Interviewer: The target is large ribosomal subunit protein eL30, with this sequence: MVAAKKQKKTIESINSRLALVMKSGKYCLGYKQTLKTLRQGKAKLVIIAKNAPPLRKSEIEYYALLAKTGVHHYSGNNIELGTACGKYYRVCTLAITDPGDSDIITTLPESQV

The starting minibinder is: QSAREIKREFRRAVLEYHHDDDPQEAYRYVDRAMEKIERYIREGDLREAERVLREAIRYLRNN

Backbone model:
Amino acid sequence: MVAAKKQKKTIESINSRLALVMKSGKYCLGYKQTLKTLRQGKAKLVIIAKNAPPLRKSEIEYYALLAKTGVHHYSGNNIELGTACGKYYRVCTLAITDPGDSDIITTLPESQV
Amino acid sequence: QSAREIKREFRRAVLEYHHDDDPQEAYRYVDRAMEKIERYIREGDLREAERVLREAIRYLRNN
Repeated sequence: MVAAKKQKKTIESINSRLALVMKSGKYCLGYKQTLKTLRQGKAKLVIIAKNAPPLRKSEIEYYALLAKTGVHHYSGNNIELGTACGKYYRVCTLAITDPGDSDIITTLPESQV
Repeated sequence: QSAREIKREFRRAVLEYHHDDDPQEAYRYVDRAMEKIERYIREGDLREAERVLREAIRYLRNN
């Protein structure tokens, strides 16, 4: 109960910032596009859903380390992350290349490299 | 038949038929279909929004 309340507050805060990225910024959704974006050095922040497959999660974390890109571990599952992105499908990973009007990069400690 | 019900049914169909969260071609189809549905709803043409919904369900079942 207490843990659920804390998660809800955190998810609501980042969800609003994500919605603004989707409206005003640039991004790539999905595992393949996230890896491509990291390899190209264009990723400013990567977000990984709680239920991302462990192998994909580890690979993304490794490429993010090499690219010096922050990784935020989203507290919701891939359905919740997809909904936060304004999509009807599941999203297990995503890369933000331009936060637009969102303060998501400056607000998340993981994005400060 | 309402705008809210059309969107809810579309979302339910997407989640039911696509569990893989990295099929880029399906993402493009779903995004395009969602844009069409929302545009028709905005224009007040719920009949066309529902037609797009039915077409999308058929696509999702077969792909």

Designer: The structures and binding changes are all computed predictions, not measurements.

Interviewer: The first trial makes H19->E and M34->W in the binder. Is that variant worse at binding than the starting design?

Designer: Yes, it's predicted to be far worse, so neither mutation stays. H19, in the loop, has no steady target contact, while M34, on helix 2, rests against the target's Y88. The variant can't be placed reliably on the target. Tryptophan may crowd that tyrosine, but the pair doesn't isolate a cause.

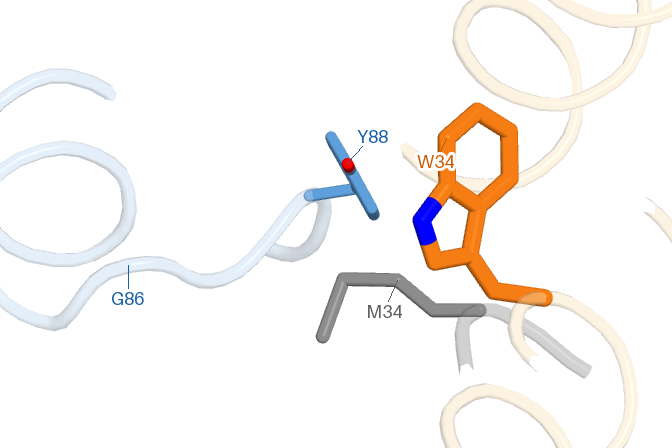
M34->W near target G86 and Y88, with the old side chain gray, the new one orange and target residues blue. Dashes in these pictures mark polar contacts in a single prediction; a bond that most other predictions lack is treated as absent in the text.

Interviewer: Up, down or flat: how do F10->L and M34->V affect binding?

Designer: Up, by a large predicted margin, making this the running best. Position 10, on helix 1, and position 34 both touch the target's Y88 before and after. Smaller hydrophobic side chains may fit around its ring more comfortably, though neither mutation can take the credit alone.

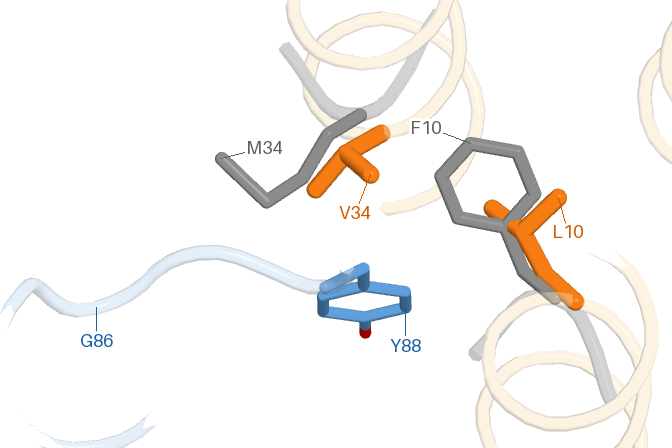
F10->L and M34->V beside target G86 and Y88.

Interviewer: Gain, loss or no change from D31->M?

Designer: A large predicted loss, so D31 stays. This helix 2 aspartate forms a salt bridge with the target's K87 and a hydrogen bond with its Y89. With methionine, no dependable binding arrangement emerges, probably because an uncharged, greasy side chain can't replace those polar interactions.

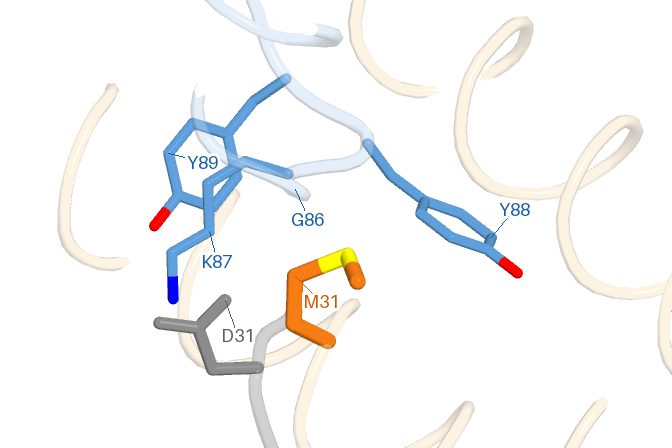
D31->M, overlaid on the earlier design's pose, near target K87, Y88 and Y89.

Interviewer: What happens to binding in the P23->N variant?

Designer: It's predicted to go up, and N23 joins the running best. Neither residue holds a steady target contact from this loop position, but the binder's Y27 now reaches the target's L29. Replacing rigid proline may let the loop and neighboring helix settle differently, an indirect benefit.

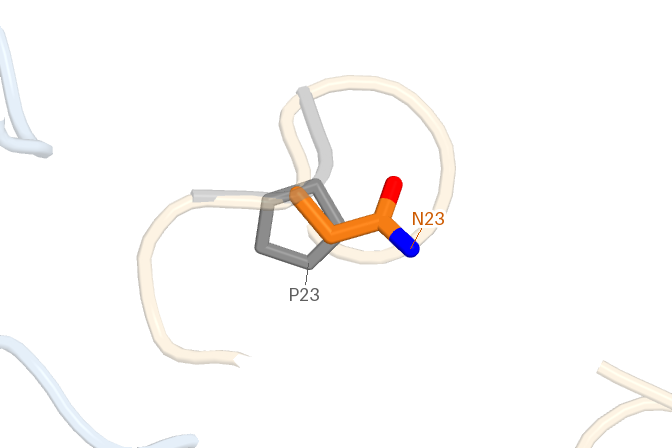
P23->N, with no target residue close enough to be drawn.

Interviewer: What happens to binding if we go with H19->E and D21->E?

Designer: It's roughly unchanged in the prediction, so neither is kept. H19 hydrogen-bonds to the target's R90, which E19 only grazes. Position 21 trades its salt bridge to target R56 and hydrogen bond to N78 for bonds to target Y31, C92 and T93, mostly through their backbone. The binder's D22 picks up R56, while its L15 leaves target I79. The exchanges seem to cancel.

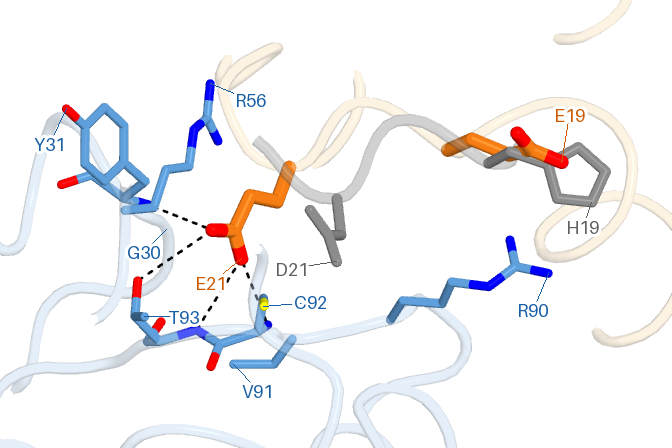
H19->E and D21->E among target Y31, R56, R90, C92 and T93.

Interviewer: Is the variant with Y27->I and V30->L worse at binding than the running best?

Designer: No, they're predicted to be comparable, and the running best stands. Both helix 2 positions still lean on the target's Y89. Isoleucine gives up tyrosine's contact with target L29 and its hydrogen bond to the R90 backbone. Those may be dispensable, or offset as the binder's D21 switches from target R56 to the C92 backbone.

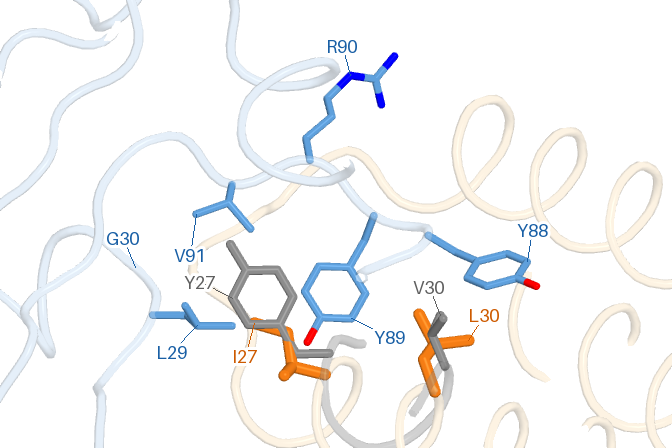
Y27->I and V30->L near target L29, Y89 and R90.

Interviewer: Up, down or flat for R11->Y with H19->E?

Designer: Flat, as modelled, so neither carries forward. On helix 1, Y11 keeps arginine's contact with the target's Y88 but loses the hydrogen bond to its T83. E19 lies against target R90 without histidine's hydrogen bond. Since H19->E is again tolerated in a pair, tryptophan looks the likelier problem in the first trial.

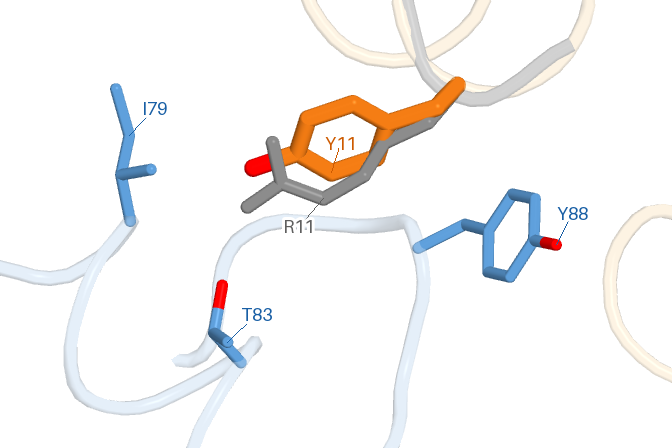
R11->Y beside target I79, T83 and Y88.

Interviewer: Gain, loss or no change from L15->S and D31->S?

Designer: A large computed loss, and both are dropped. L15, on helix 1, nestles against the target's I79 and R90, while D31 holds its K87 and Y89. The variant has no trustworthy placement. Serine probably offers too little hydrophobic surface at 15 and lacks the charge at 31, though losing D31 alone might explain it.

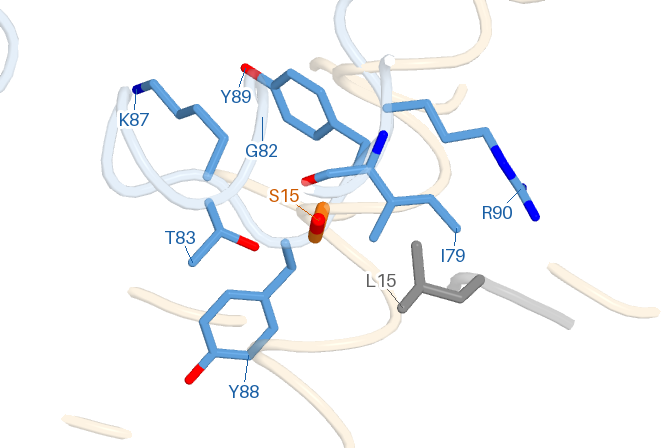
L15->S, overlaid on the earlier design's pose, near target I79, T83 and R90.

Interviewer: What happens to binding in the variant with D21->F and Y27->L?

Designer: It's expected to stay put, and the running best is unchanged. F21 abandons aspartate's polar links to target R56 and N78 and settles against Y89. L27 also touches that tyrosine, but loses target L29 and R90. The binder's D22 takes over the R56 salt bridge, which may cushion the change.

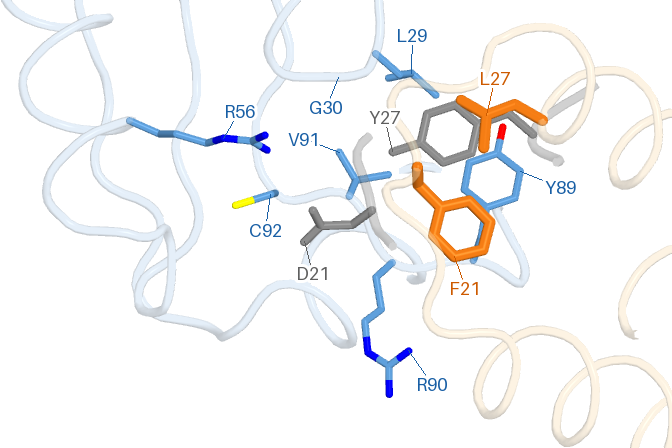
D21->F and Y27->L near target L29, R56, Y89 and R90.

Interviewer: What happens if we go with D22->V and Q24->Y?

Designer: Predicted binding gets much weaker, so both are discarded. D22 in the loop hydrogen-bonds to the target's backbone at Y31 and K32, and Q24 on helix 2 does so at L29. Neither replacement keeps a steady contact. That exposed backbone seems to need well-placed polar partners: valine's side chain can't hydrogen-bond, and tyrosine has a different shape and reach.

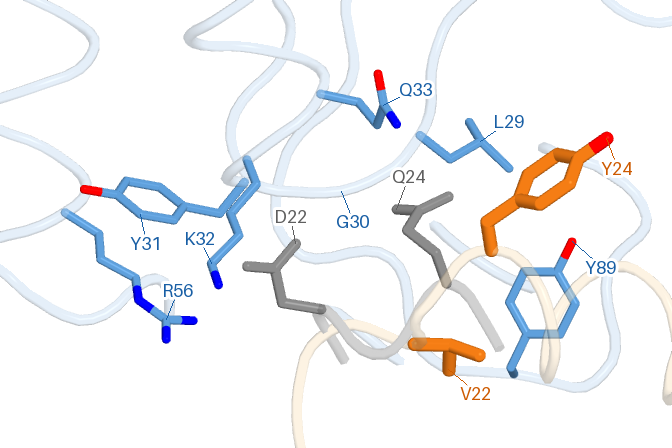
D22->V and Q24->Y beside target L29, Y31, K32 and Q33.

Interviewer: Is the variant with H18->L and Y27->A worse at binding than the running best?

Designer: No, it's predicted to be better, and becomes the running best. In the loop, L18 keeps a backbone hydrogen bond to the target's R90 and adds contact with its Y89. A27 still touches Y89 but lets go of target L29 and R90. The binder's D21 swaps target R56 for the backbone of Y31 and C92. Alanine may make room for leucine, though their effects aren't separated.

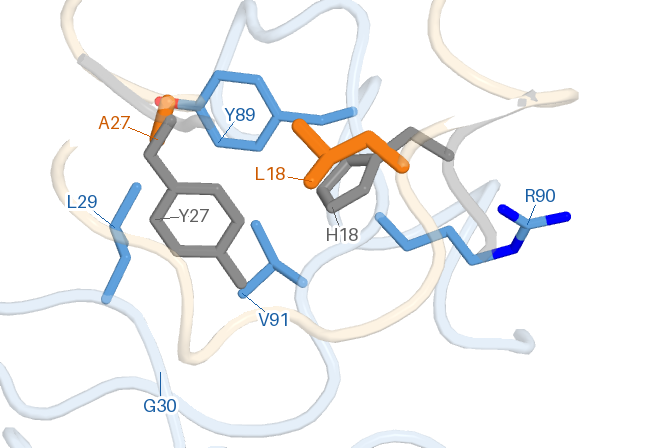
H18->L and Y27->A around target L29, Y89 and R90.

Interviewer: Up, down or flat: how does V34->R affect binding?

Designer: Flat in the prediction, so valine stays. Arginine still lies against the target's Y88, presumably through its hydrocarbon stem, and adds a hydrogen bond to the target's G86 backbone. But the binder's L18 loses target Y89 and its D21 changes partners, which may offset the new bond.

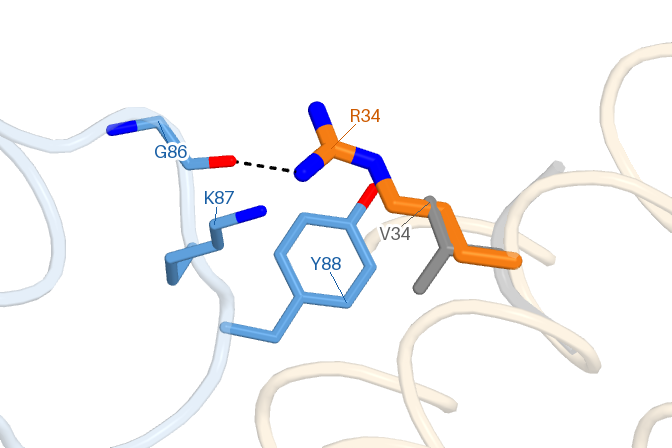
V34->R beside target G86, K87 and Y88.

Interviewer: Gain, loss or no change from A27->I and V30->L?

Designer: A predicted loss, so A27 and V30 remain. Both positions still meet the target's Y89, but the binder's D21 loses its bond to the target's Y31 backbone. The same residues are neutral against the earlier design carrying H18 and Y27. With L18 present, their bulk may crowd the space around Y89.

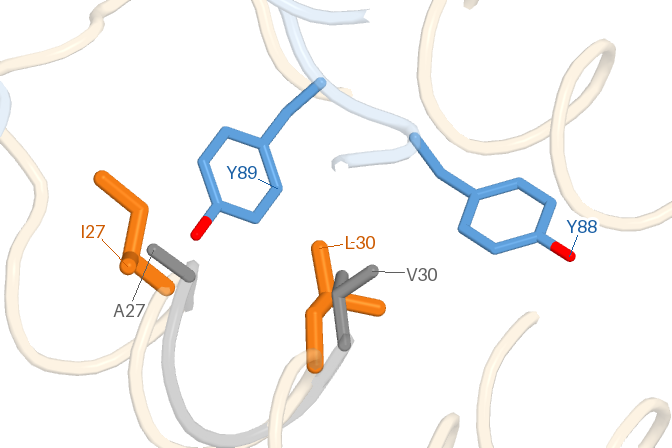
A27->I and V30->L next to target Y88 and Y89.

Interviewer: What happens to binding in the variant with D21->F and V34->Q?

Designer: It's predicted to fall sharply, and neither is kept. Q34 contacts target Y88 and G86 much as arginine does. F21, however, only brushes target G30 and R90, losing aspartate's bonds to the backbone of Y31, C92 and T93, and the binder's L18 comes off target Y89. That points toward F21, although it's tolerated earlier alongside Y27->L, so any cost seems to depend on its neighbors.

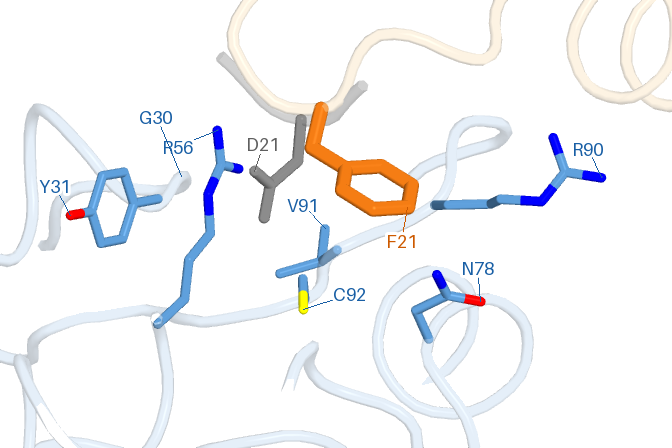
D21->F among target G30, Y31, R90 and C92.

Interviewer: What happens if we go with L10->Q and L15->G?

Designer: Modelled binding gets far weaker, so both leucines stay. L10 covers the target's Y88, and L15 its I79 and R90. Without them, the binder's position is uncertain. The likely cost is lost hydrophobic surface, and glycine may also loosen helix 1.

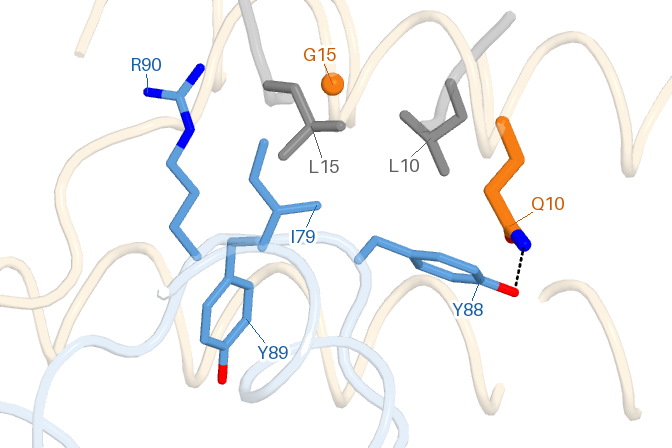
L10->Q and L15->G near target I79, Y88 and R90.

Interviewer: Is the variant with L10->Q and V14->I worse at binding than the running best?

Designer: Yes, far worse by prediction, and it's set aside. Both helix 1 positions still touch the target's Y88, and 14 also keeps Y89. Yet the binder's L18 and D21 lose hydrogen bonds to target R90 and Y31, respectively. Polar glutamine or bulkier isoleucine may shift the fit. L10->Q features in both of these large losses, but never alone.

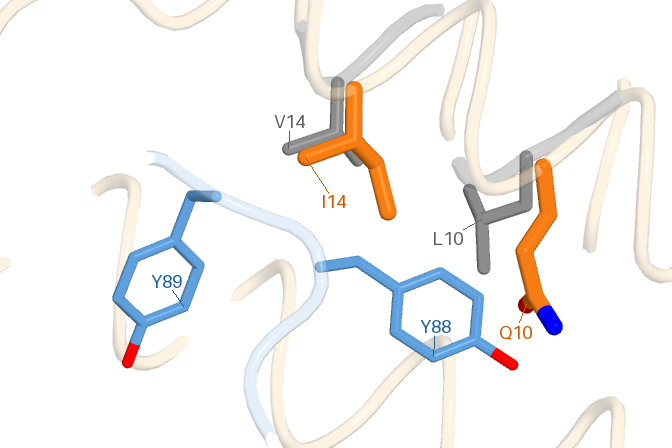
L10->Q and V14->I beside target Y88 and Y89.

Interviewer: Which design is best overall?

Designer: The one carrying F10->L, H18->L, P23->N, Y27->A and M34->V. It's predicted to bind far better than the start, with a confidently modelled interface. Its sequence is: QSAREIKRELRRAVLEYLHDDDNQEAARYVDRAVEKIERYIREGDLREAERVLREAIRYLRNN

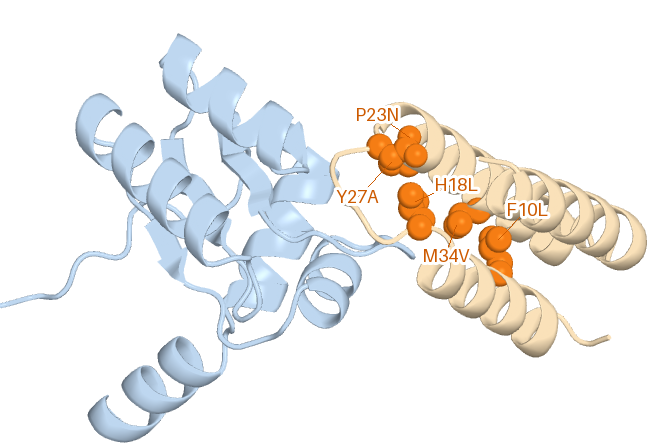
The final complex, with the target pale blue, the binder pale orange and side chains that differ from the start as orange spheres.

Interviewer: So what does this target want from a binder?

Designer: The predictions favor compact hydrophobic side chains around the target's Y88 and Y89: leucine at binder positions 10 and 18, valine at 14, 30 and 34, and alanine at 27. The binder's L15 extends that patch to target I79 and R90.

Around it, they favor polar anchors: the binder's D31 for target K87 and Y89, and its D21, D22 and Q24 for the exposed target backbone, with a loop aspartate pairing with target R56. Asparagine is preferred to proline at binder position 23, despite making no steady contact.

They argue against replacing the binder's D31, stripping its D22 and Q24 together, or adding bulk at 27 and 30 once L18 is present. Tryptophan at 34, glutamine at 10, tiny residues at 15 and phenylalanine at 21 in the final loop also look risky, though that evidence comes only from paired mutations.